# A nanobody against a D-Ala-D-Ala carboxypeptidase family metallohydrolase

The target is a D-Ala-D-Ala carboxypeptidase family metallohydrolase from Prevotellaceae.

Target sequence, possibly a single domain: MLIAGYRSPQLNRKVGGAANSNHLTGCAVDIRTSGYEQAIVYAAILINYAKESQQEFDELLIERNRYGAVWVHFAVRPKDNRHRVNFINA

Starting nanobody, numbered sequentially along the chain: QVQLQESGGGLVQAGGSLRLSCAASGNISSSDAMGWYRQAPGKEREFVAGIVNDITIYADSVKGRFTISRDNAKNTVYLQMNSLKPEDTAVYYCAAYIIRSGRTYWGQGTQVTVSS

Modelled complex:
Amino acid sequence: MLIAGYRSPQLNRKVGGAANSNHLTGCAVDIRTSGYEQAIVYAAILINYAKESQQEFDELLIERNRYGAVWVHFAVRPKDNRHRVNFINA
Amino acid sequence: QVQLQESGGGLVQAGGSLRLSCAASGNISSSDAMGWYRQAPGKEREFVAGIVNDITIYADSVKGRFTISRDNAKNTVYLQMNSLKPEDTAVYYCAAYIIRSGRTYWGQGTQVTVSS
């Protein structure tokens, strides 16, 4: 389930997002999960899709907040995609 | 059907190293996700490290200290744990998500105890 896309600069600052966040350009989505197991499943699906379709991506992040919610952040750029894969406590 | 067997757990002093192994029976490909989770007494199970194809993912608490690797010929995934801390004490579980079946399989766990 999609839980976030574009963020305005004002909302981005309010939630502590980085100034150059891919959410500011509308090139990122946050996908809700039931926990780490589902997050790894989504990551596997996305990585395999990108490999099979030869699609570039910028970020694939598994994020967790202080309340235990876990989601997958997936972002693409028109160019200079970094293929960053990481786990982040947000 | 996939069965997973962890080994390599034990008692180690803080600052020490251990290498965990997870041997899989059945067909696992590089497209399948393999990973390690851990659960300390009274705490929720938490993600430690994962590998899909050649892409690795680490929890922040272990990054730089733990290394996940996969030997596809041996159908085995490893977790090299260096610079161990008492906080790393837990039962470590191997898991595999088999993309073709859509199913996740779990091992029985191996105890890691890090004494100060």
């Amino acid at each position: 389930m999609l839980i976030a896309g574009y963020r305005s600069p004002q909302l981005n600052r309010k939630v502590g997002g980085a100034a150059n966040s891919n959410h500011l350009t509308g090139c990122a989505v946050d996908i809700r999960t039931s926990g780490y197991e589902q997050a790894i499943v989504y990551a596997a699906i996305l990585i395999n899709y990108a490999k099979e379709s030869q699609q570039e991506f910028d970020e694939l992040l598994i994020e967790r907040n202080r309340y235990g919610a876990v989601w997958v952040h997936f972002a693409v750029r028109p160019k200079d995609n970094r293929h960053r894969v990481n786990f982040i406590n947000a | 059907q996939v069965q997973l067997q962890e080994s390599g757990g034990g008692l180690v002093q803080a600052g020490g190293s251990l290498r965990l192994s997870c041997a899989a029976s059945g067909n696992i490909s590089s497209s399948d996700a393999m990973g390690w989770y851990r659960q300390a007494p009274g705490k929720e199970r938490e993600f430690v490290a994962g590998i899909v194809n050649d892409i690795t993912i680490y929890a922040d608490s272990v990054k730089g200290r733990f290394t996940i690797s996969r030997d596809n010929a041996k159908n085995t995934v490893y977790l090299q744990m260096n610079s161990l801390k008492p906080e790393d004490t837990a039962v470590y579980y191997c898991a595999a998500y088999i993309i073709r079946s859509g199913r996740t399989y779990w091992g029985q766990g191996t105890q890691v105890t890090v004494s100060s």

All structures and binding outcomes here are computational estimates, and none has been measured.

Trial 1. Due to the replacement V52F in CDR2, the predicted interaction is undermined relative to the starting design, which serves as the template. The binder's Val52 rests against Ala44 and Ile47 on the target's helical face. With phenylalanine there, no reliable complex emerges, so its contacts are unknown. A rigid aromatic ring may be too bulky for the space. The template keeps valine.

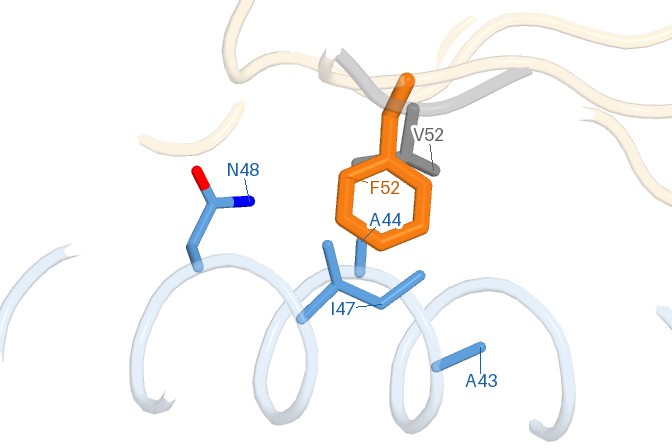
V52F laid onto the template's pose near target Ala43, Ala44, Ile47 and Asn48, with the old side chain gray, the new one orange and target residues blue. These views use one predicted model apiece and draw its polar contacts as dashes; the text follows the consensus of the predictions, so the two can differ.

Trial 2. The paired CDR2 replacements N53L and I57K seem to hurt predicted binding badly. In the template, Asn53 forms hydrogen bonds to the target's Asn48 and Lys51, while Ile57 lies against target strand residues Ile62 and Val85. The variant has no dependable binding geometry. Leucine cannot make those hydrogen bonds, and lysine would bring charge to a nonpolar patch, so either could be responsible. Neither is retained.

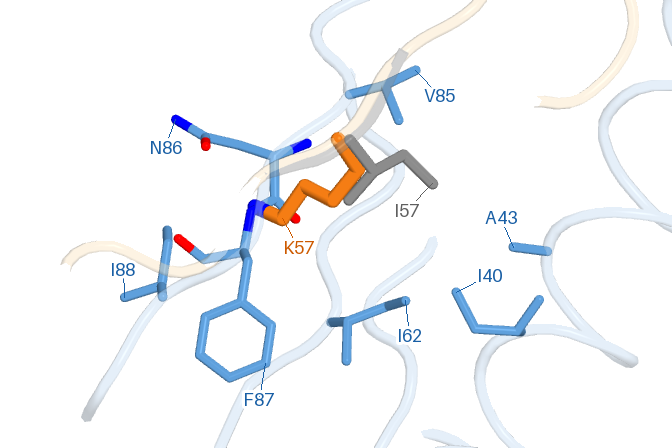
I57K laid onto the template's pose, with target residues including Ile40, Ile62, Val85 and Phe87.

Trial 3. Modelled binding to the target under V52H is severely impaired. The hydrophobic contact of Val52 with the target's Ala44 and Ile47 gives way to an uncertain complex. Histidine shares phenylalanine's flat, rigid shape and adds polar nitrogens that would find few partners on these side chains, which may explain the greater penalty. Valine stays.

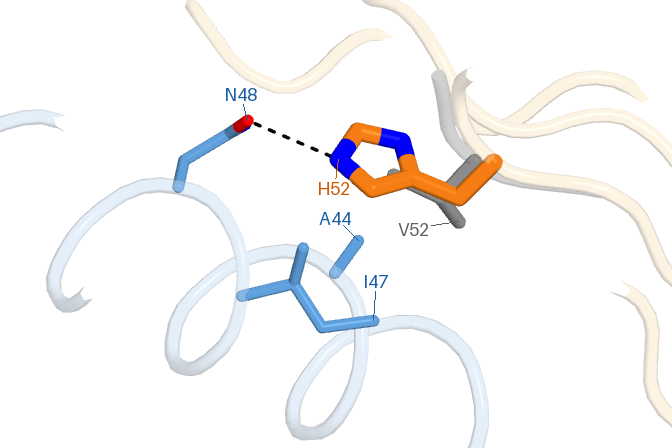
V52H near target Ala44, Ile47 and Asn48.

Trial 4. The thing to know about V52L combined with I99V is that it strengthens the predicted interaction. Leu52 keeps valine's contacts with the target's Ala44 and Ile47 and also reaches Ile40 and Ala43. In CDR3, Val99 retains isoleucine's contacts with target Ile45 and Asn48 and adds Ala44.

The nanobody also shifts on the target. Its Ala33 meets target Ile40, and its Ile55 meets target Ile62 and Asn86. In exchange, binder Phe47 leaves Ile40, and the side chains of binder Ser31 and Asn53 lose their hydrogen bonds to target Asn48. Better nonpolar packing plausibly outweighs these losses, although this trial cannot divide the credit between the replacements. Both enter the template.

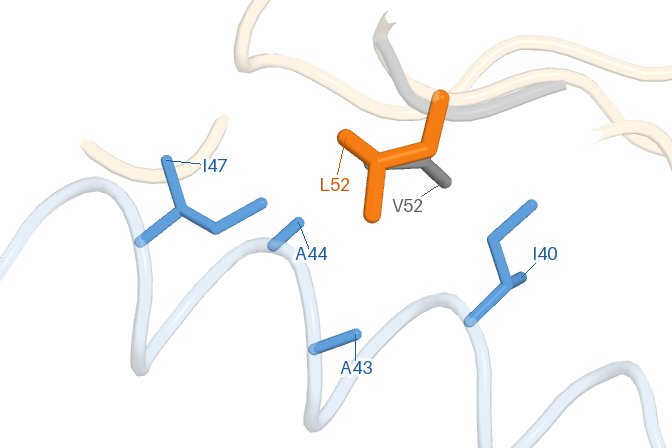
V52L with the old binder laid onto the new pose, beside target Ile40, Ala43, Ala44 and Ile47.

Trial 5. Due to G50R in CDR2, the computed interaction is deeply undermined. The binder's Gly50 only grazes the target's Ile40, and the arginine variant finds no convincing placement. A glycine with so little contact can look like spare room, but its lack of a side chain may be what lets the surfaces approach. The template is unchanged.

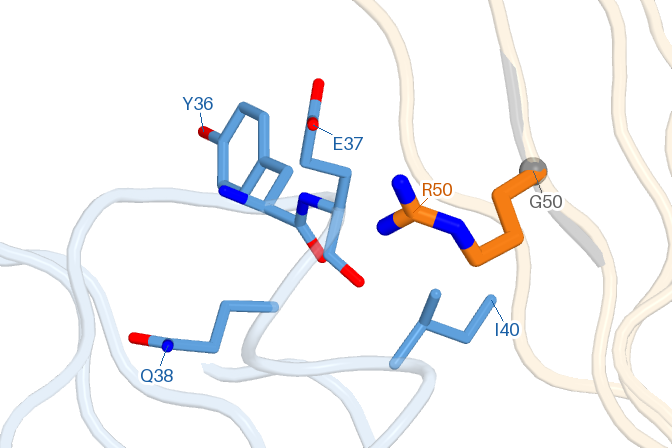
G50R laid onto the template's pose near target Tyr36, Glu37, Gln38 and Ile40.

Trial 6. The I57L replacement seems to help predicted binding. In the shifted complex, the binder's Ile57 touches the target's Tyr36, Ile62 and Phe87. Leucine holds these contacts and adds target Ile40, spanning helix and strand residues. The two side chains are isomers, so shape is the likely cause: branching one carbon farther from the backbone appears to suit this hydrophobic patch. Leu57 joins the template.

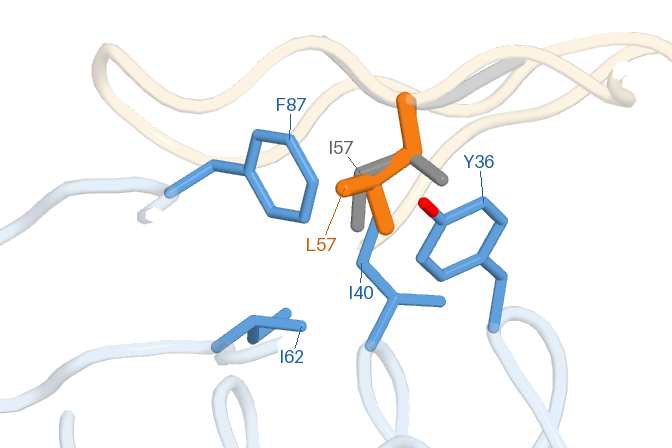
I57L among target Tyr36, Ile40, Ile62 and Phe87.

Trial 7. Predicted binding under L52V, a return to the starting residue, is impaired. Valine still touches the target's Ala44 and Ile47 but gives up Ile40 and Ala43, and the nanobody moves again. Binder Phe47 regains target Ile40 and Phe87, and binder Asn53 recovers its hydrogen bond to target Asn48. However, binder Ala33 leaves Ile40, and the hydrogen bonds from binder Ser31 to target Lys51 and from binder Tyr37 to target Glu37 are lost. This reversal isolates a contribution from Leu52, whose reach seems to help set the seating of the whole binder. Leucine stays.

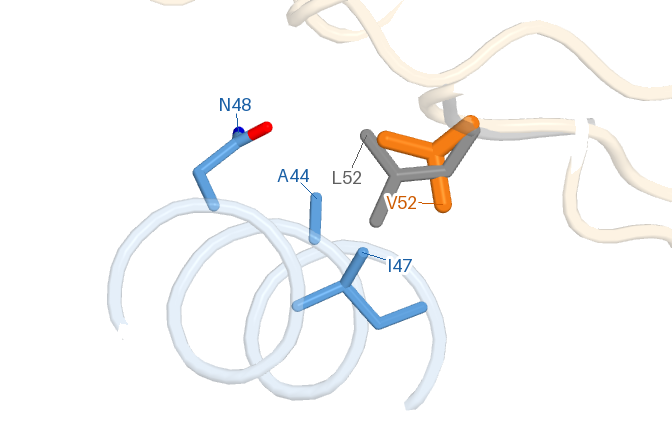
L52V with the old binder laid onto the new pose, beside target Ala44, Ile47 and Asn48.

Trial 8. The thing to know about V99R is that it greatly weakens the modelled interaction. The binder's Val99 sits against the target's Ala44, Ile45 and Asn48, whereas arginine yields no trustworthy complex. A long, charged side chain is probably a poor match for this close, largely nonpolar contact, even with the target's acidic Glu52 nearby. The template retains Val99.

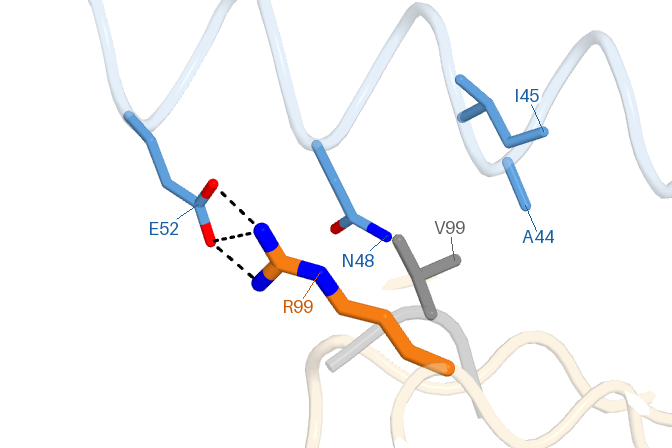
V99R near target Ala44, Ile45, Asn48 and Glu52.

Trial 9. Due to S31D in CDR1 together with L57P, the predicted interaction is undermined. Asp31 preserves serine's backbone hydrogen bond to the target's Asn48, turns its hydrogen bond with target Lys51 into a salt bridge, and touches target Ile47. Pro57 keeps the target's Tyr36 and Ile40 but loses leucine's contacts with Ile62 and Phe87. The lost packing, or proline's constraint on the backbone, may outweigh the new charge pair, but neither replacement is tested alone. Both are dropped.

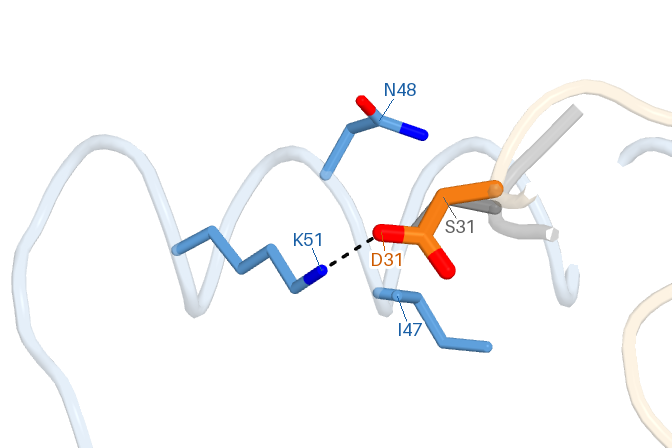
S31D beside target Ile47, Asn48 and Lys51.

Trial 10. The L57M replacement seems to hurt computed binding severely. Methionine maintains leucine's contacts with the target's Ile40, Ile62 and Phe87 but loses Tyr36. Elsewhere, binder Tyr37 loses its hydrogen bond to target Glu37, and binder Ile55 parts from target Ile62. An unbranched, flexible chain may fill the site less snugly, though these modest changes do not fully explain so large an effect. Leu57 remains.

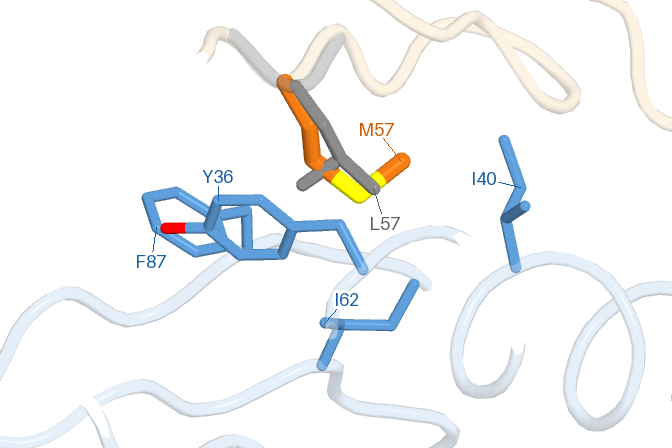
L57M among target Tyr36, Ile40, Ile62 and Phe87.

Trial 11. Modelled binding to the target under G50F is greatly impaired. Where glycine hardly meets the target's Ile40, phenylalanine packs against both Ile40 and Ile47, and the binder is displaced. Its Phe47, Ile55 and Leu57 gain contacts with target Ile40, Ile47 and Asn86, respectively. Yet its Ser31 and Tyr37 lose their hydrogen bonds to target Lys51 and Glu37, and its Ala33 leaves Ile40, the same losses seen with L52V. Taken with G50R, this suggests that bulk at position 50 obstructs the preferred seating, even when it makes contacts of its own. Glycine is kept.

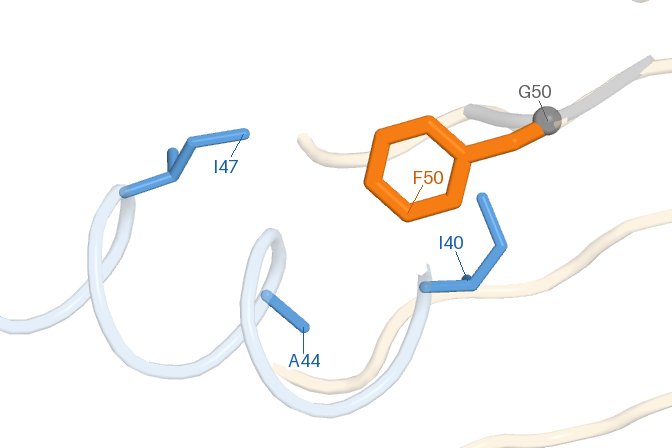
G50F with the old binder laid onto the new pose, beside target Ile40, Ala44 and Ile47.

Trial 12. The thing to know about L57I combined with V99R is that it sharply weakens the predicted interaction. The template's Leu57 covers target Tyr36, Ile40, Ile62 and Phe87, and its Val99 covers target Ala44, Ile45 and Asn48. The variant cannot be placed with confidence. Arg99 has that effect alone, whereas Ile57 is compatible with earlier complexes, so arginine is the likelier main cause. Neither replacement is carried forward.

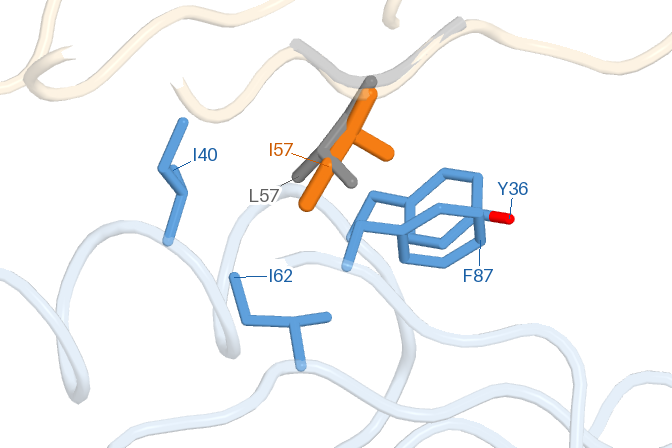
L57I laid onto the template's pose among target Tyr36, Ile40, Ile62 and Phe87.

Trial 13. Due to Y58G in CDR2, the binder loses an aromatic ring, but the predicted interaction is essentially undisturbed. Tyrosine and glycine alike only brush the target's Tyr36. A new contact between binder Phe47 and target Glu37 brings no evident advantage. The ring apparently contributes little to recognition, and the template stays as it is.

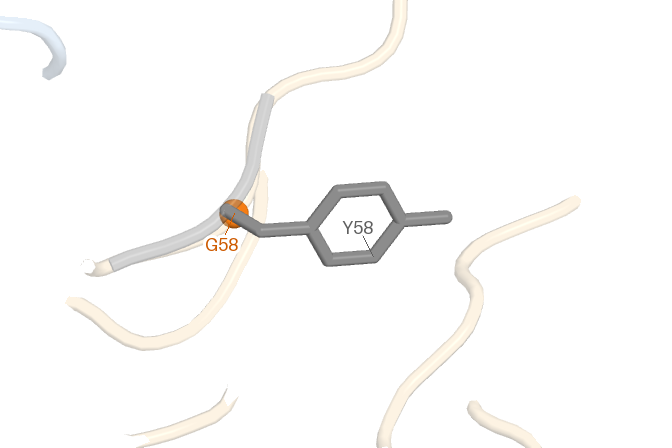
Y58G, with no target residue close enough to be drawn.

Trial 14. The Y58V replacement seems to do almost nothing to modelled binding. Valine, like tyrosine, has only marginal contact with the target's Tyr36. Similar results for aromatic, branched and absent side chains suggest that this position lies outside the working interface, although it neighbors the sensitive Leu57. Tyr58 is retained.

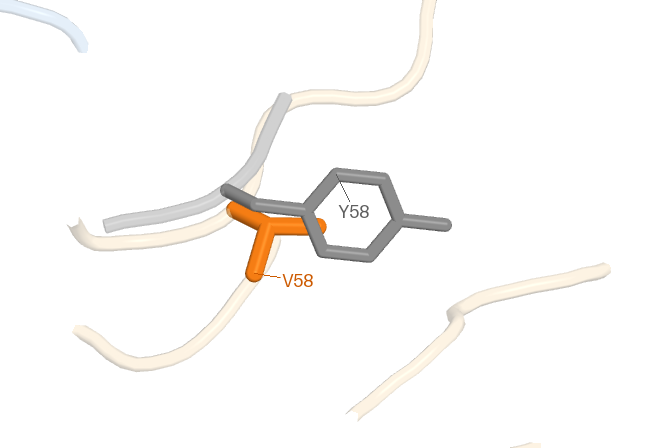
Y58V, with no target residue near enough to be shown.

Trial 15. Computed binding under the CDR3 pair Y97N and V99N is heavily impaired. In the template, Tyr97 lies on the target's Val41 and Ile45, and Val99 on its Ala44, Ile45 and Asn48. With asparagine at both positions, no credible complex is found. Small polar amides probably cover this hydrophobic stretch poorly, though their separate effects are unresolved. The template keeps both residues.

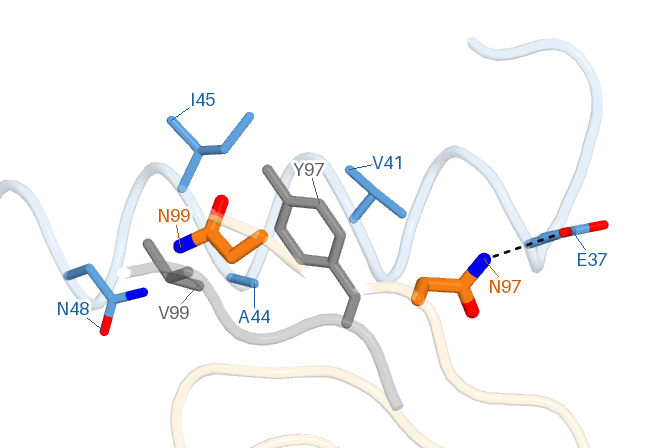
Y97N and V99N near target Glu37, Val41, Ala44, Ile45 and Asn48.

Trial 16. The thing to know about N53E is that it strengthens the predicted interaction. The binder's Asn53, which makes hydrogen bonds in the starting design, now merely skims the target's Val85. Glutamate lies against target Ile47 and forms a salt bridge with target Lys51, while binder Phe47 gains contact with target Glu37. The longer side chain appears to serve twice, its methylene groups covering nonpolar surface and its carboxylate pairing with the lysine. Glu53 enters the template.

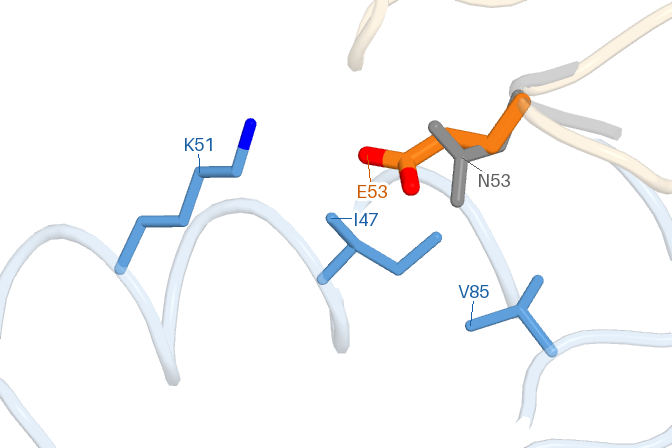
N53E beside target Ile47, Lys51 and Val85.

Trial 17. Due to V99R, now made in the Glu53 template, the modelled interaction is severely undermined. Valine's packing against the target's Ala44, Ile45 and Asn48 again gives way to an unreliable complex. The new salt bridge does not rescue it, consistent with a local mismatch of size and charge at position 99. Valine stays.

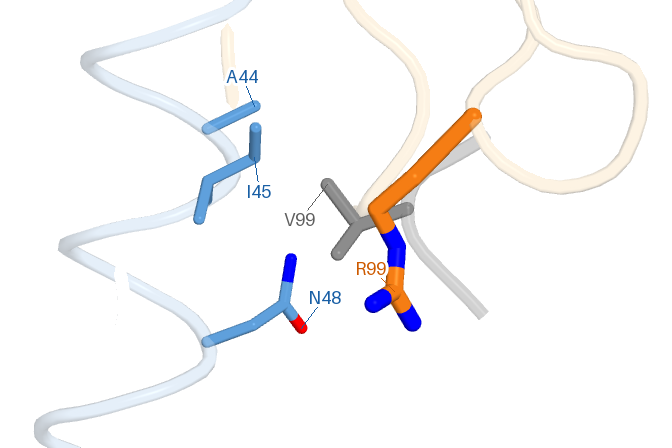
V99R near target Ala44, Ile45 and Asn48.

The best design is the template from trial 16, carrying V52L, N53E, I57L and I99V. Its interface is modelled with confidence, and it is predicted to bind far better than the starting nanobody.

Final sequence: QVQLQESGGGLVQAGGSLRLSCAASGNISSSDAMGWYRQAPGKEREFVAGILEDITLYADSVKGRFTISRDNAKNTVYLQMNSLKPEDTAVYYCAAYIVRSGRTYWGQGTQVTVSS

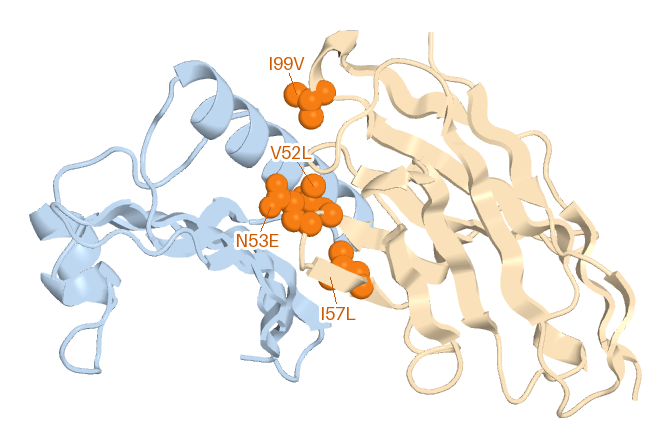
The whole final complex, with the target pale blue, the binder pale orange and side chains that differ from the start as orange spheres.

Against this target, the predictions favor closely fitted aliphatic side chains on the helical face and adjoining strands. Leucine is preferred at binder position 52, over target Ile40, Ala43, Ala44 and Ile47, and at position 57, over target Tyr36, Ile40, Ile62 and Phe87. The binder's Ile55 extends the coverage to target Ile62, Val85 and Asn86. In CDR3, Tyr97 covers target Val41 and a compact Val99 fits target Ala44, Ile45 and Asn48, although valine's advantage over isoleucine is not isolated.

Polar partners belong around this core. The predictions favor glutamate at binder position 53, facing target Lys51. The final model also pairs binder Ser31 with target Asn48 and Lys51, binder Tyr37 with target Glu37, and binder Asp60 with target Arg64. Position 58 tolerates the changes tried. The predictions argue against bulk at Gly50, aromatic rings or a return to valine at 52, methionine at 57, arginine at 99, and asparagines at 97 and 99 together. They favor added contacts that leave the rest of the binder well seated.